Our starting design is a nanobody of 122 residues, modelled against a largely hydrophobic patch of strands on an S24 family peptidase from Intrasporangiaceae. The target sequence may be just one domain of that protein.

Here is the target: MIVPALVRVRGRSMLPTYREGDVLLVLRGLAPRPGRAHVVDLPPDAHGRPRPLAVKRVTGPDPDDPTRWWLDTDNPGEGVTSFDVGSVPRSAVRAVVLGLVRRPLG

And here is the starting binder: QVQLQESGGGLVQAGGSLRLSCAAAGRISSDAAMGWFRQAPGKEREFVGTMVRTNGLTYYADSVKGRFIISRDNAKNTVYLQMNSLKPEDTAVYYCAAVEPADPSLPSTEYWGQGTQVTVSS

Backbone model:
Amino acid sequence: MIVPALVRVRGRSMLPTYREGDVLLVLRGLAPRPGRAHVVDLPPDAHGRPRPLAVKRVTGPDPDDPTRWWLDTDNPGEGVTSFDVGSVPRSAVRAVVLGLVRRPLG
Amino acid sequence: QVQLQESGGGLVQAGGSLRLSCAAAGRISSDAAMGWFRQAPGKEREFVGTMVRTNGLTYYADSVKGRFIISRDNAKNTVYLQMNSLKPEDTAVYYCAAVEPADPSLPSTEYWGQGTQVTVSS
């Protein structure tokens, strides 16, 4: 079932599109929409520790495995991308970002 | 606590129009998202559309895009669903929902109305 949610952006990987503290409207349960930002579940870090859910851009299906999805950031050189961790399964693509609801002042 | 009340359902002929209302009672965040869902007999509840109260940002399911319009009257704490070009497959109980801001790793705070029946006859 598709369910809307409001989420806060943490970090700088989606600059200039989204800033630290932005509130976004997202839809859970929707199939990945290439070209949009998504809430994603990243693979564990190099020490096996789980990463927090993140906002990334889904650029499209993995050309070598179309059941998996390629992730990028909007801020070059910032944050984890599929260059770092490979493509992710559909289950890791948790929500589609629809847009900005509110941006904190200052 | 937030209470949501839908109204405006009824029987309408295919090709007709109907407007649903969802009134909110209680405190709801000004940036909460409002949504419309529907459930036909024997089917799962499905998403219809959503709107952010502060800026009017909307998103619609593909099955209703271009036919249904969500609008709001913030002074009355009310959202509306204008349903045009109705089809028999739009027959369902329609639910209003409100979603408060939450961390995506936590359960959402969601409020649901009781539902209003829409029946579209051939």

Every structure here is computed, and every effect on binding is judged from those predictions, with nothing measured. Numbering runs sequentially along each chain, without an antibody scheme.

The binder's framework covers the target's N-terminus, with Phe37 on target Pro4 and Phe47 on target Ile2 and Leu27. In CDR2, Val52, Leu57 and Tyr59 spread over the surface around target Leu25 and Leu98, while Asn55 hydrogen-bonds to the backbone of target Leu100. CDR3 runs along target Pro4 to Val7, and Asp31 of CDR1 forms a salt bridge with target Arg102.

We begin in CDR3, and here's what P104T does to this binder: it raises predicted affinity. Pro104 rested against target Val7 and Leu53, whereas threonine only grazes target Arg10. Elsewhere, binder Thr54 and Ser108 gain hydrogen bonds to the target backbone and Leu106 reaches target Val39, although Ala102 loses its backbone bond to target Leu6. Removing the rigid proline may let the loop settle differently. We carry P104T forward.

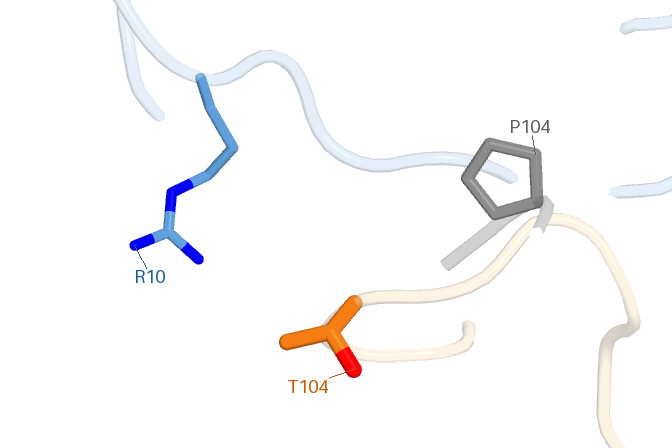
P104T beside target Arg10, with the old binder laid onto the new pose, the old side chain gray, the new one orange and target residues blue. Here and below, any dashes link polar atoms that lie close in one sampled model; the text goes by what most predictions agree on, which may be fewer bonds.

Round two concerns P101W, also in CDR3, and predicted binding worsens sharply against the best design so far. Pro101 lay on target Leu6, but with tryptophan the binder cannot be placed reliably. Perhaps the loop, as it stands, cannot accommodate so large a ring. We keep the proline.

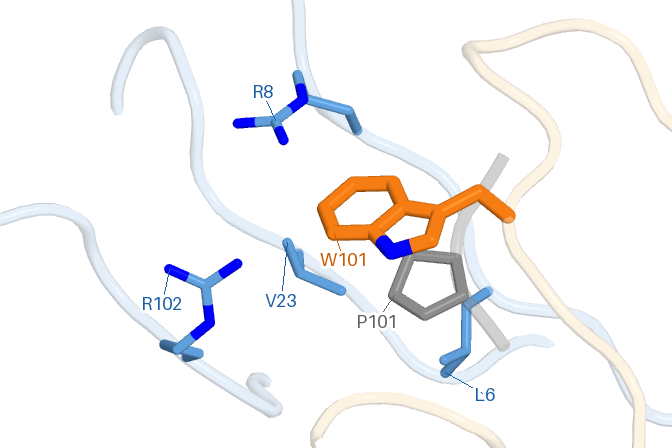
P101W with target Leu6, Arg8, Val23 and Arg102.

Over in CDR2, N55D is expected to weaken binding greatly. Asn55 hydrogen-bonded to the backbone of target Leu100, and the variant has no dependable pose. Aspartate has nearly the same shape, but it is charged and cannot donate a hydrogen bond, which suggests that the neutral amide matters here. Asn55 stays.

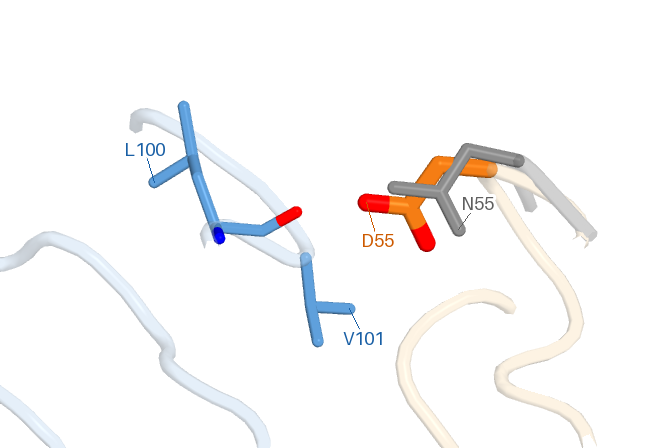
N55D laid onto the earlier design's pose, beside target Leu100 and Val101.

Together, A33V in CDR1 and V99F in CDR3 leave the modelled hold on the target about as it was. Ala33 only brushed target Leu6 and Leu25, and valine packs against both, plus Pro4. At binder position 99, phenylalanine trades target Ala5 for Val3 and Pro4. The extra hydrophobic bulk brings no clear net benefit, so neither change is kept.

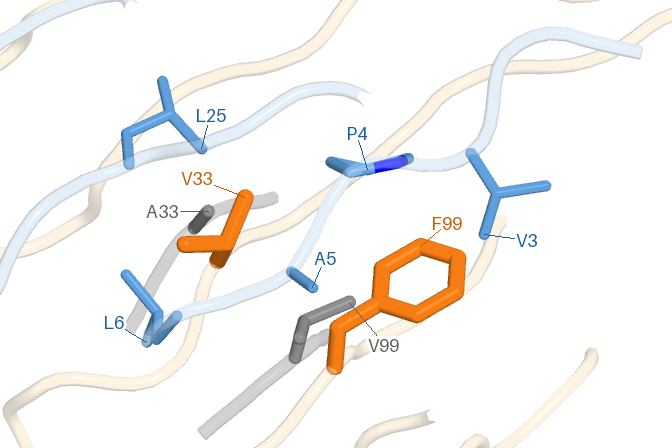
A33V and V99F among target Val3, Pro4, Ala5, Leu6 and Leu25.

Here's what A32I in CDR1 and T54W in CDR2 do: they lower predicted affinity a great deal. Ala32 lightly touched target Leu6, and Thr54 hydrogen-bonded to the backbone of target Val101. With both enlarged, no convincing complex emerges. Crowding is plausible, though we cannot say at which position, and we drop the pair.

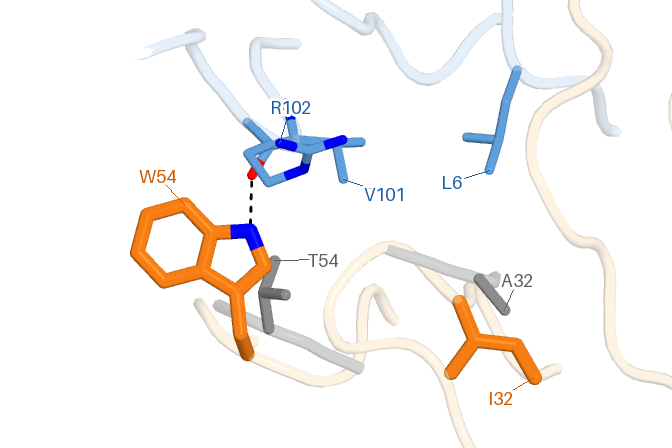
A32I and T54W with target Leu6, Val101 and Arg102.

Next comes A33L on its own, and computed binding is far worse. Alanine sat just within reach of target Leu6 and Leu25, while leucine leaves the binder's placement uncertain. Since valine was tolerated alongside V99F, the space probably takes a small side chain and little more. We stay with alanine.

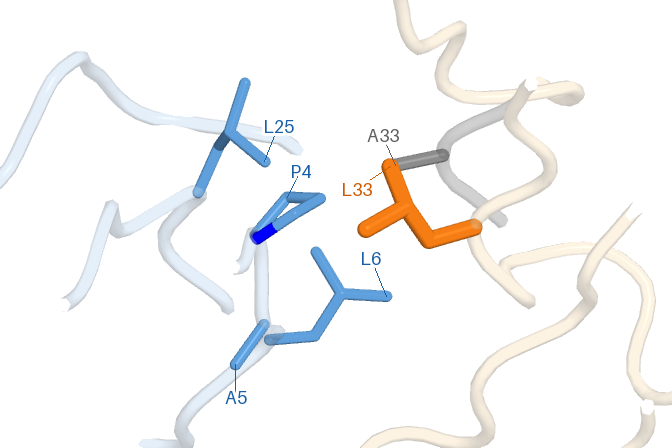
A33L facing target Pro4, Ala5, Leu6 and Leu25.

D31G in CDR1, paired with L57Y in CDR2, is expected to weaken binding severely. Asp31 made the salt bridge to target Arg102, and Leu57 lay across target Leu25, Leu98 and Gly99. Glycine removes the charge and tyrosine needs more room, but without a trustworthy pose we cannot apportion the loss. Both are set aside.

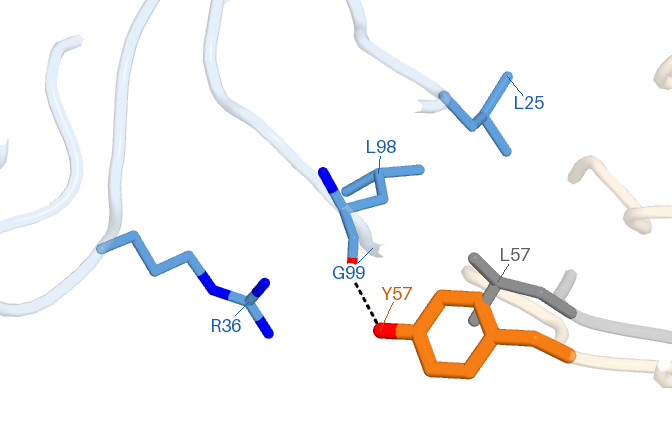
L57Y with target Leu25, Arg36, Leu98 and Gly99.

A33V, now with T109K in CDR3, leaves the predicted grip roughly level with the best design so far. The binder shifts, so Val33 meets target Val101, away from the alanine's neighbours Leu6 and Leu25, and the framework phenylalanines pick up target Leu27. Binder position 109 makes no lasting contact as either residue. We do not adopt this pair.

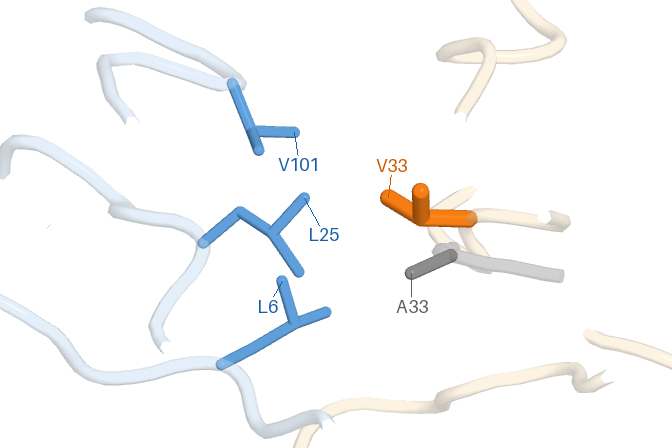
A33V near target Leu6, Leu25 and Val101.

Here's what E100R and P101W do side by side in CDR3: they raise predicted affinity. Where Glu100 only skimmed target Leu6, Arg100 forms a backbone-to-backbone hydrogen bond with it, and binder Ala102 regains its own. Trp101 extends beyond the proline's footprint on target Leu6 to cover Val7, Arg8 and Val23 too. The design advances despite losing the salt bridge from binder Asp31, and we keep both changes.

Remember that P101W alone fared very badly, so its effect depends on its neighbour. The new hydrogen bonds use the main chain, which suggests that replacing glutamate with arginine helps indirectly, perhaps by letting the loop align with the target strand and seat the ring.

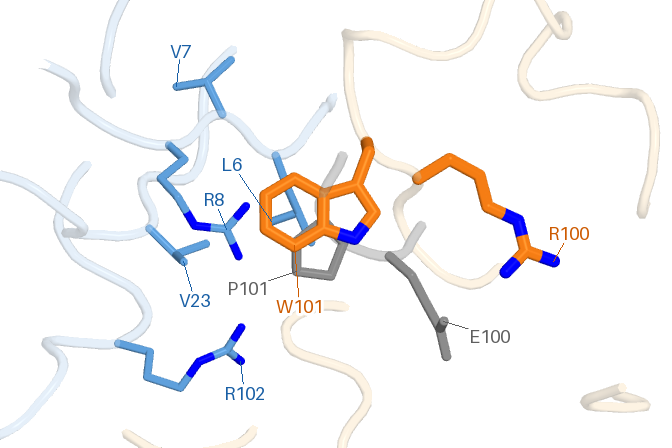
E100R and P101W with target Leu6, Val7, Arg8, Val23 and Arg102.

We turn to N55T with the reversal W101P, and modelled binding worsens greatly. Thr55 lacks the bond to target Leu100 and merely grazes Val101, while Pro101 retains only target Leu6. The pose moves and binder Arg100 loses its backbone bond, though the Asp31 salt bridge returns. Either change could be responsible, and neither goes forward.

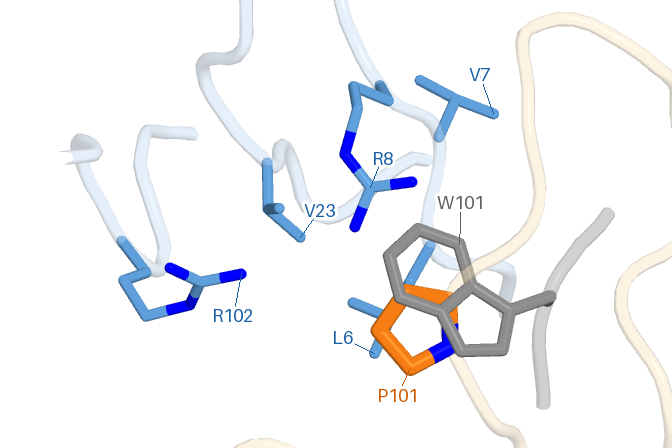
W101P with target Leu6, Val7, Arg8, Val23 and Arg102.

N55I with R100V is expected to weaken binding by a wide margin. Ile55 rests on target Val101 in place of the hydrogen bond to Leu100. Val100 hardly reaches target Leu6, losing the backbone bond, and binder Val99 comes off target Ala5 and Leu6. Hydrophobic contact seems a poor substitute for these hydrogen bonds, so we discard the pair.

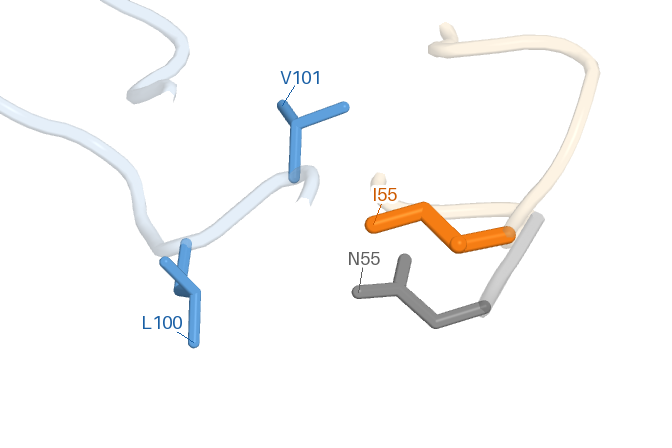
N55I beside target Leu100 and Val101.

Y59K in CDR2 and R100Y in CDR3 leave the computed hold far looser. Tyr59 covered target Leu27, Leu30 and Leu98 and hydrogen-bonded to Arg33, while binder Arg100 paired with target Leu6. The variant cannot be positioned with confidence. A charged, flexible lysine would probably suit those leucines poorly, but R100Y may share the blame. We keep neither.

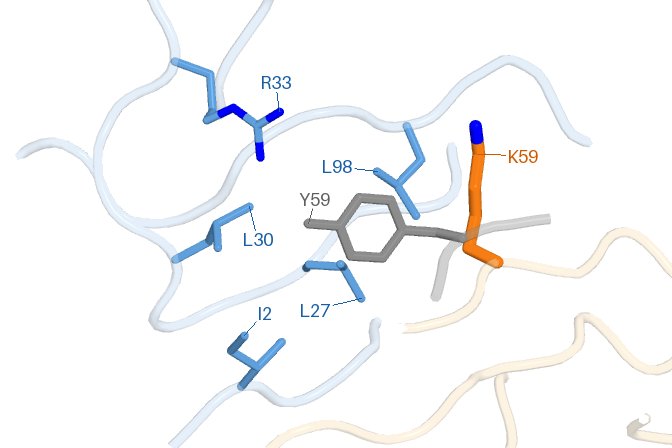
Y59K among target Ile2, Leu27, Leu30, Arg33 and Leu98.

Here's what T50R in CDR2 and S108R in CDR3 do: they lower predicted affinity steeply. Thr50 made glancing contact with target Pro4, Leu25, Leu27 and Leu98, and Ser108 had no regular partner by this stage. No reliable pose results. A long, charged side chain in the greasy space at position 50 is the likelier culprit, although it is not tested alone. Both are dropped.

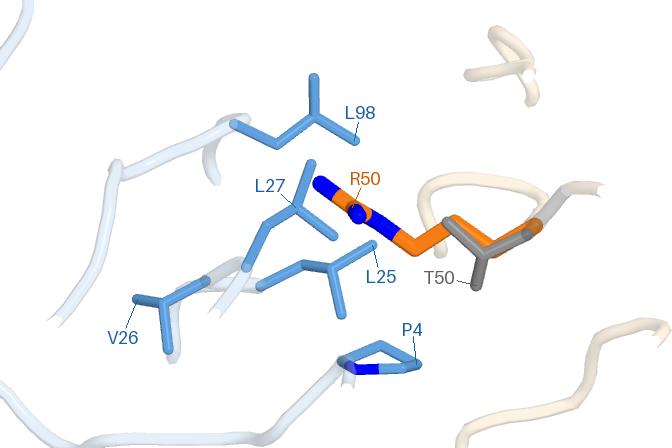
T50R laid onto the earlier design's pose, with target Pro4, Leu25, Val26, Leu27 and Leu98.

Now consider M34I in CDR1 with T109K in CDR3: predicted binding improves. Neither position touches the target consistently, before or after, so the contacts do not explain this. Position 34 typically points into a nanobody's core, where isoleucine might alter the support for the loops, but we cannot credit either change separately. Both join the best design so far.

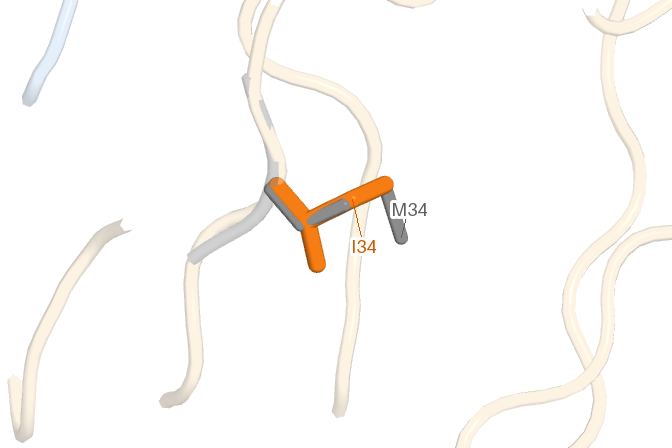
M34I, with no target residue close enough to be drawn.

N55V and G56P, neighbours in CDR2, are expected to weaken binding. Valine leans on target Val101 and gives up the hydrogen bond to Leu100. Binder position 56 has no steady contact either way, though proline may reshape the turn. The pose shifts, bringing binder Ala33 onto target Pro4 to Leu6 while Tyr59 and Val99 of the binder lose some packing. We leave this pair behind.

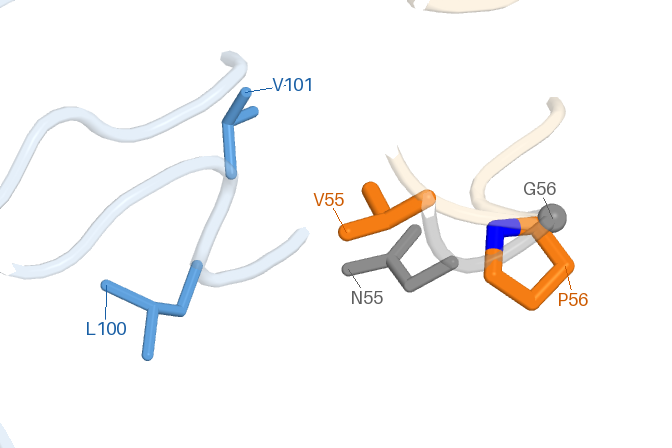
N55V and G56P near target Leu100 and Val101.

V99F and S105N, both in CDR3, leave the predicted hold much looser than in the best design so far. Val99 nestled among target Pro4, Ala5, Leu6 and Leu25, but phenylalanine keeps only Pro4, and binder Arg100 loses its backbone bond. Binder position 105 has no stable contact before or after. V99F was tolerated earlier with A33V, so the ring may fit poorly now that CDR3 lies closer to the strand, though S105N could contribute. Neither is kept.

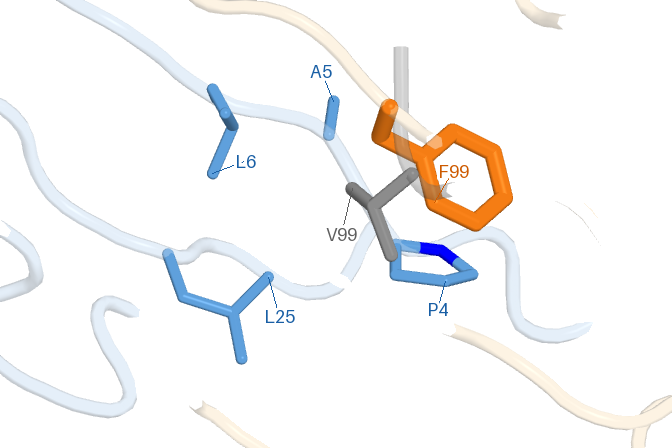
V99F with target Pro4, Ala5, Leu6 and Leu25.

The best design overall carries M34I, E100R, P101W, P104T and T109K. It is predicted to bind far better than the start, and its interface is modelled with confidence.

Here is its sequence: QVQLQESGGGLVQAGGSLRLSCAAAGRISSDAAIGWFRQAPGKEREFVGTMVRTNGLTYYADSVKGRFIISRDNAKNTVYLQMNSLKPEDTAVYYCAAVRWADTSLPSKEYWGQGTQVTVSS

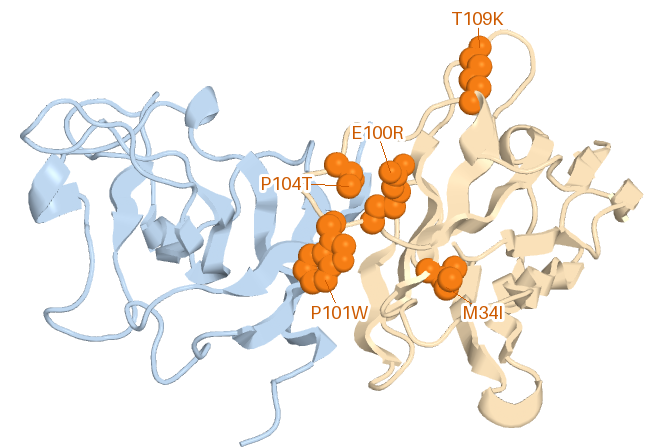
The whole final complex, with the target pale blue, the binder pale orange and the side chains that differ from the start as orange spheres.

So what does this target want? The predictions favor a CDR3 that pairs its backbone with target Leu6 through Arg100 and Ala102, with a compact Val99 alongside and the broad ring of Trp101 over target Leu6 to Arg8 and Val23. That tryptophan is favored only in company with Arg100. Threonine is preferred to proline at binder position 104, and Ile34 and Lys109 help as a pair for reasons we cannot see.

In CDR2, the predictions favor the neutral amide of Asn55 against the backbone of target Leu100, since every variant replacing it fares worse. Hydrophobic and aromatic side chains do the rest, with binder Val52, Leu57 and Tyr59 covering the target's leucine-rich surface, and framework Phe37 and Phe47 covering target Ile2 and Pro4. The salt bridge to target Arg102 appears dispensable.

The predictions argue against anything larger than valine at binder position 33 and, more tentatively because those changes came in pairs, against charge at 50 or 59 and extra bulk at 32, 54, 57 or, with CDR3 closely seated, 99.